# A nanobody against a bacterial Ig-like domain-containing protein

The target is a bacterial Ig-like domain-containing protein from Planctomycetia.

Target sequence: MLISWKNCGALLSLLIVLQGCGGSNSPFDYVPVEGKITYEDGTPIEASKLKLVFDSQAPPIGDAHPRPGSVSVGANGEFKDVTSYKYADGLVPGKHKVSILYATDEEGNSLIPLEYTKGSTTPLVVDTNDSPFEIKVPKL

Starting nanobody, numbered sequentially along the chain: DVQLQESGGGLVQAGGSLRLSCAASGSTSSIFMMGWWRQAPGKEREFVARITSDGSTKLADSVKGRFTISIDSAENTLALQMNRLKPEDTAVYYCFAVAGDKYWGQGTQVTVSS

The predicted pose of the binder on its target:
């Protein structure tokens, strides 16, 4: 929970000063993000489940490395509640490589080009400043 | 990288049973689906069965009620139990796994004599 300067406790009864002008449990800030993933023609990827992984390009802070973010995708391609550290906290600010998991039919055939399925090969990059994301993948 | 090795193929009389195994090695922690395809001489490869990491199974209509797919997660070994075999089940059986990429075994021959 963020607090404003008027809640940051120049006053005696600003108990909300415990809302924290700093985090001690993670060195990274997180920003909520959301978006939609479809094929380039706007149609949904027809997999029984679909998950996105967001690999931050932010440098480590001391010994701490940014955790990857992840989210399950809804049936219409929409996603919310992207999670990196605590449920639905979003992503570390900045650029993230995006890979797509479980994009197969019931017989194990990929529904998307395979380079999109690994963080090491994915061409997808999003910036938290551009949320809500519109992610498009080519059809096979 | 995932490597797959099939075993358990052979010659069996119609009505008989065989159990195929597929051992997975390498980077196996990312596997979320394993299964079997088969290819008869002169025909295209056809789906037989698959199992996902949550235990959900799918079998082709031509083998439902006769074949059972299972996985031993402790040994990363996929099994296909084939009962009441018919001559039309004669094929090379290929194990596959999906872990980002799709990986294939070298195949094991199943021959069902009438």
């Amino acid at each position: 929970m963020l607090i404003s300067w008027k809640n940051c406790g120049a006053l005696l009864s600003l108990l909300i000063v415990l809302q924290g002008c700093g985090g001690s449990n993670s060195p990274f800030d997180y920003v909520p993000v959301e978006g939609k993933i479809t094929y380039e023609d706007g149609t949904p990827i027809e997999a029984s489940k679909l998950k996105l992984v967001f690999d931050s390009q932010a440098p480590p802070i001391g010994d701490a490395h940014p955790r990857p973010g992840s989210v399950s995708v809804g049936a219409n391609g929409e996603f919310k509640d992207v999670t990196s550290y605590k449920y639905a906290d979003g992503l570390v600010p900045g650029k993230h490589k995006v890979s797509i998991l479980y994009a197969t039919d019931e017989e194990g055939n990929s529904l998307i080009p395979l380079e999109y399925t690994k963080g090491s090969t994915t061409p997808l990059v999003v910036d938290t400043n551009d949320s809500p994301f519109e992610i498009k993948v080519p059809k096979l | 990288d995932v490597q797959l090795q099939e075993s358990g193929g052979g010659l069996v009389q119609a009505g008989g049973s065989l159990r195929l195994s597929c051992a997975a090695s390498g980077s196996t922690s990312s596997i979320f689906m394993m299964g079997w395809w088969r290819q008869a001489p002169g025909k295209e490869r056809e789906f037989v069965a698959r199992i996902t990491s949550d235990g959900s199974t799918k079998l082709a209509d031509s083998v439902k009620g006769r074949f059972t797919i299972s996985i031993d997660s402790a040994e990363n070994t996929l099994a296909l139990q084939m009962n009441r075999l018919k001559p039309e089940d004669t094929a090379v059986y290929y194990c596959f796994a999906v872990a980002g990429d799709k990986y294939w075994g070298q195949g094991t021959q199943v021959t069902v004599s009438s």

All structures here are computed, and the effect of each sequence change is inferred from a prediction of the interface rather than measured.

## The CDR1 and CDR3 loops

Round 1 changes the binder's F to T at position 32 in CDR1 and G to W at position 100 in CDR3, and the variant is predicted to bind more weakly than the start. Neither design has a reliable pose, so contacts cannot explain the loss, and neither substitution can be blamed alone. The starting sequence remains the current lead.

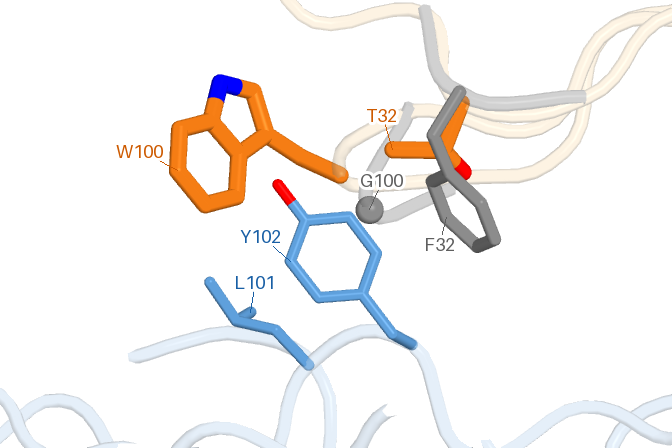
G to W at position 100 and F to T at position 32 near target L101 and Y102, with the old binder overlaid on the new pose, old side chains gray, new ones orange and target residues blue. In every panel, a dashed line is a polar contact in that particular model; only those that persist from model to model count as bonds in the text.

Round 2 tries V to L at position 98 in CDR3. Predicted binding is weaker, and the substitution is dropped. The pose is still uncertain, leaving no structural explanation.

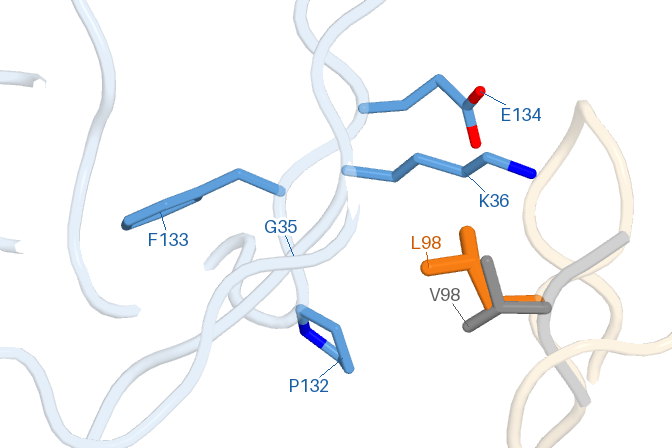
V to L at position 98 near target G35, K36 and P132 to E134, with the old binder overlaid on the new pose.

With V to I at position 98, round 3 is predicted to bind more tightly and becomes the current lead. A credible pose emerges, in which I98 rests against target T104 and G108. Isoleucine keeps valine's branch near the backbone and adds a carbon, which may help it reach this stretch of target loop.

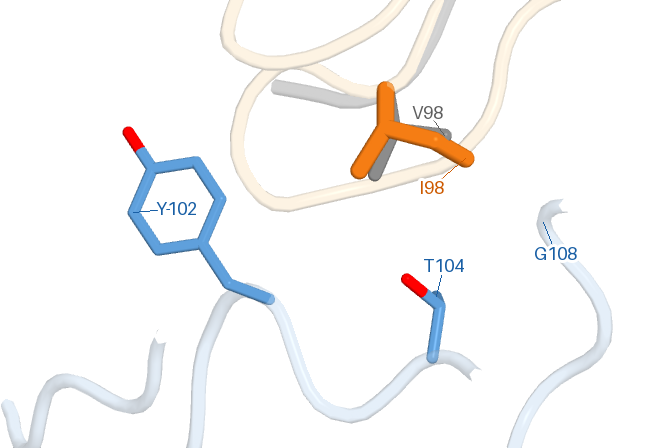
V to I at position 98 near target Y102, T104 and G108, with the old binder overlaid on the new pose.

## The later part of CDR3

Round 4 substitutes D to L at position 101, and the prediction is for tighter binding. The aspartate lay against target K118 without forming a salt bridge, while leucine contacts both K118 and the helical T117. A nonpolar side chain may suit threonine's methyl group and lysine's hydrocarbon stem, although the pose also shifts, so the gain need not be local. Leucine is carried forward.

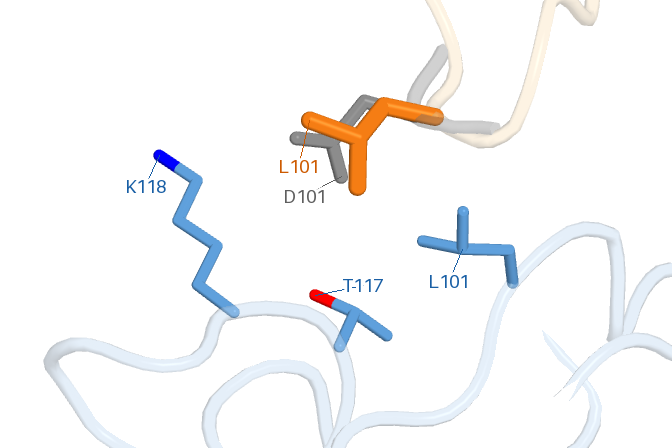
D to L at binder position 101, with target L101, T117 and K118.

K to R at position 102, in round 5, gives a design predicted to bind more tightly, and it becomes the current lead. Both residues lie against target G108 and hydrogen bond to its backbone. Arginine's broad guanidinium group offers more ways to donate hydrogen bonds, but the unchanged contacts do not account for the gain.

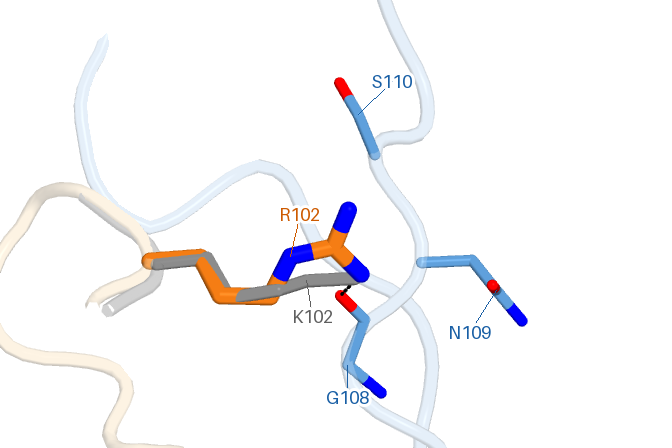
K to R at binder position 102, with target G108, N109 and S110.

Round 6 makes G to R at position 100. The variant is predicted to bind much more weakly and is set aside. The glycine formed a backbone-to-backbone hydrogen bond with target Y102. Arginine instead leans on target L101, and that bond disappears, as does the one from binder S30's backbone to Y102. A side chain here probably keeps the two backbones apart.

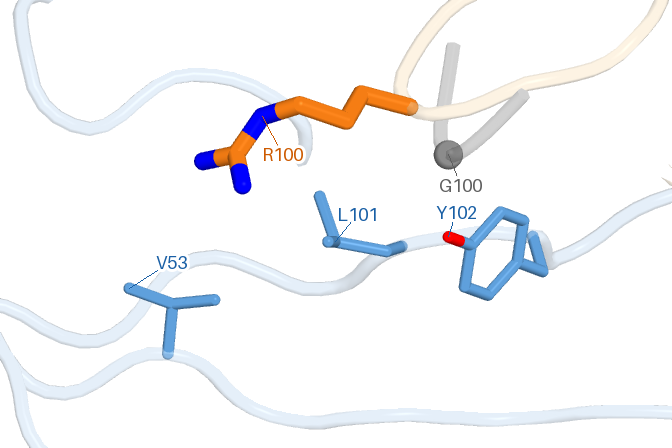
G to R at position 100, with target V53, L101 and Y102.

Round 7 combines S to R at position 30 in CDR1 with L to I at position 101, and predicted binding tightens. Position 30 bonds to target Y102 through its backbone both before and after. Where leucine sat against target T117, isoleucine only brushes target L101, T117 and K118. Binder R102, meanwhile, gains a hydrogen bond to target N109. Both substitutions enter the current lead, and the credit cannot be divided between them.

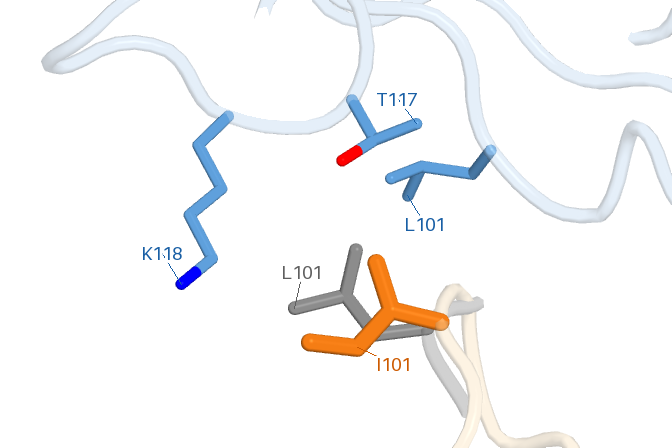
L to I at binder position 101, with target L101, T117 and K118.

In round 8, G to F at position 100 is predicted to weaken binding sharply. The glycine's backbone hydrogen bonding with target Y102 gives way to a complex with no dependable pose. An aromatic ring might seem a natural partner for tyrosine, but there is probably no room for it where the backbones meet. Glycine stays.

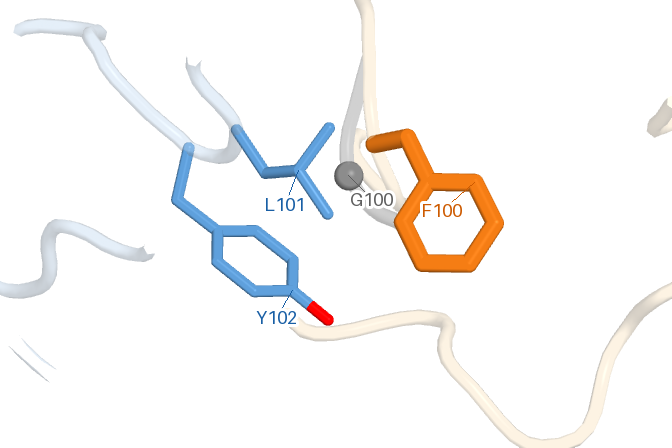
G to F at position 100, with target L101 and Y102.

## The binder's loops along target Y102 to K118

Round 9 tests I to L at position 98 and leaves predicted binding about the same. Leucine keeps isoleucine's contacts with target Y102 and T104 but misses G108. Elsewhere, binder R50 settles against target E106, while binder F96 leaves G108 and binder R102 loses its bond to N109. These changes may offset one another. The current lead keeps isoleucine, although the leucine that fared poorly in round 2 is tolerated in this background.

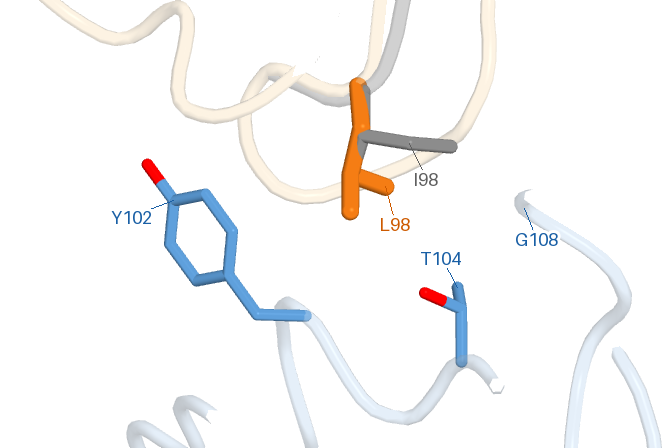
I to L at position 98, with target Y102, T104 and G108.

F to Y at position 96 in CDR3, the substitution in round 10, makes little difference to predicted binding. Phenylalanine lies against target G108, whereas tyrosine contacts E107 and hydrogen bonds to its backbone. A new hydrogen bond need not be a net gain, since a hydroxyl gives up water to make it. Phenylalanine is retained.

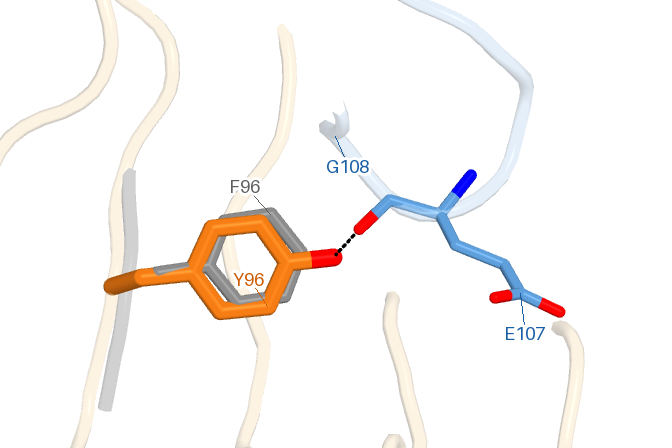
F to Y at position 96, with target E107 and G108.

Round 11 changes R to H at position 50 in CDR2, and the design is predicted to bind far more weakly. Arginine forms a salt bridge with target E106 and also hydrogen bonds to its backbone. With histidine, no reliable pose remains. Being shorter and mostly uncharged at neutral pH, histidine probably cannot take over either role, so the current lead keeps R50.

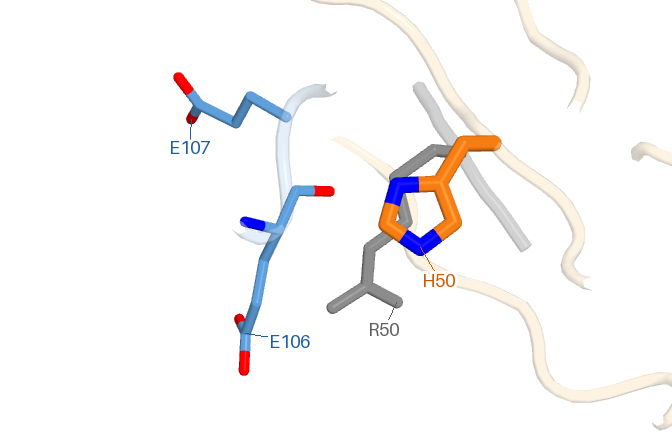
R to H at position 50, with target E106 and E107.

For round 12, G to V at position 100, the prediction is much weaker binding. Glycine's backbone bonding with target Y102 is again replaced by an uncertain pose, and the variant is discarded. Even a modest side chain fails, suggesting that this position needs glycine's close approach or its unusual backbone freedom.

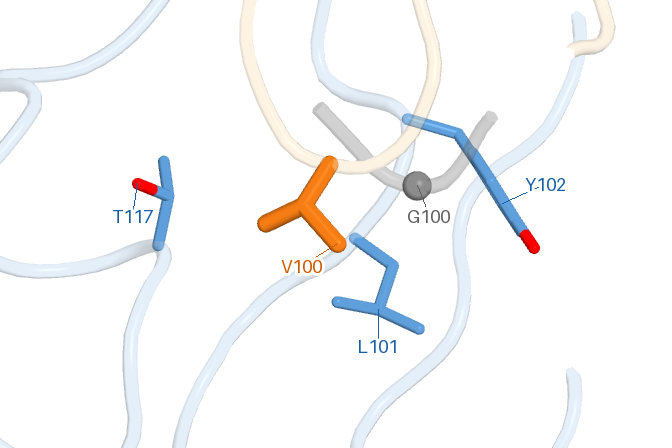
G to V at position 100, with target L101, Y102 and T117.

Round 13, I to Y at position 101, is predicted to bind more weakly. Tyrosine trades isoleucine's light contacts with target L101, T117 and K118 for firmer packing on K118 alone. At the same time, binder I98 loses target G108 and binder R102 loses its bond to N109. The larger ring may displace its CDR3 neighbours, and isoleucine stays.

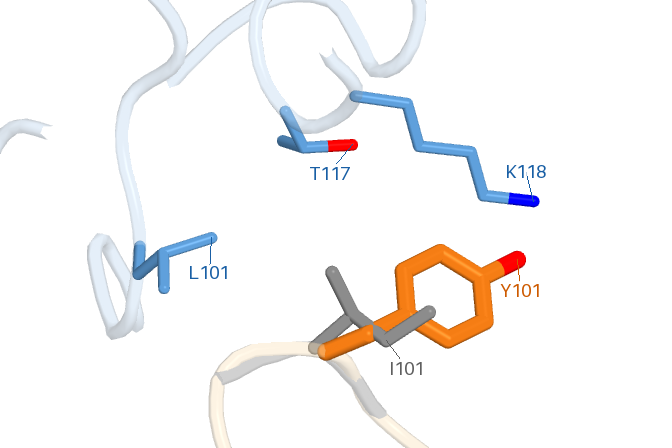
I to Y at binder position 101, with target L101, T117 and K118.

Round 14 pairs R to K at position 50 with I to V at position 98. Predicted binding is far weaker, and neither is kept. R50 had engaged target E106, and I98 had lain against Y102, T104 and G108, but the variant has no trustworthy pose. Lysine keeps the charge without arginine's hydrogen-bonding geometry, while valine undoes the substitution from round 3. Either or both could be responsible.

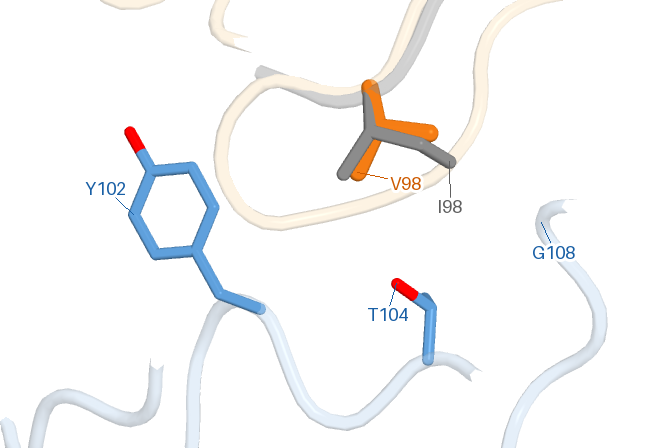
I to V at position 98 near target Y102, T104 and G108, with the variant overlaid on the earlier design's pose.

With R to L at position 102, round 15 is predicted to bind more weakly than the current lead. Arginine lies against target G108 and hydrogen bonds to both its backbone and N109, while leucine only grazes G108. This site seems to want a long hydrogen-bond donor, so arginine remains.

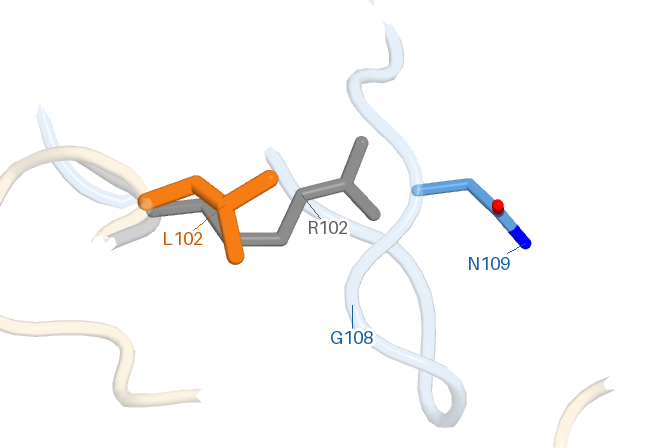
R to L at binder position 102, with target G108 and N109.

Round 16 substitutes M to N at position 33 in CDR1. The predicted result is much weaker binding, and the variant is rejected. Methionine rests against target E106, and with asparagine the pose becomes unreliable. A shorter, polar side chain probably cannot cover the glutamate's hydrocarbon portion as methionine does.

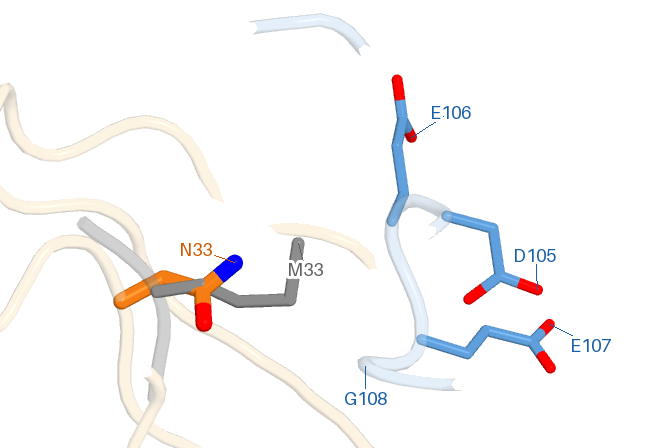
M to N at position 33, with target D105, E106, E107 and G108.

## The interface as a whole

The best design is the one from round 7. Relative to the start, it carries S to R at position 30, V to I at position 98, D to I at position 101 and K to R at position 102. It has a confidently modelled interface and is predicted to bind far more tightly.

Final nanobody: DVQLQESGGGLVQAGGSLRLSCAASGSTSRIFMMGWWRQAPGKEREFVARITSDGSTKLADSVKGRFTISIDSAENTLALQMNRLKPEDTAVYYCFAIAGIRYWGQGTQVTVSS

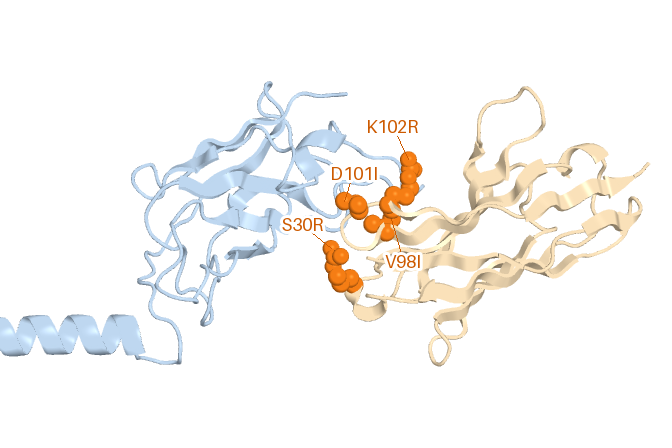
The final complex, with the target pale blue, the binder pale orange and side chains that differ from the start shown as orange spheres.

The predictions favor a binder that grips the target loop from Y102 to N109. At its acidic residues, binder R50 pairs with E106 and M33 packs against it, while binder K58 forms a salt bridge with E107, supported by framework W37 and F47. Those last three positions were never varied. Target Y102 meets the backbones of binder G100 and R30, along with the ring of F32.

In CDR3, the predictions favor an aromatic ring at 96, isoleucine at 98 (or leucine in the later background), glycine at 100, a medium aliphatic side chain at 101 and arginine at 102. They argue most strongly against adding a side chain at 100, placing histidine at 50 or placing asparagine at 33. Valine at 98, aspartate or tyrosine at 101 and leucine at 102 are also disfavored.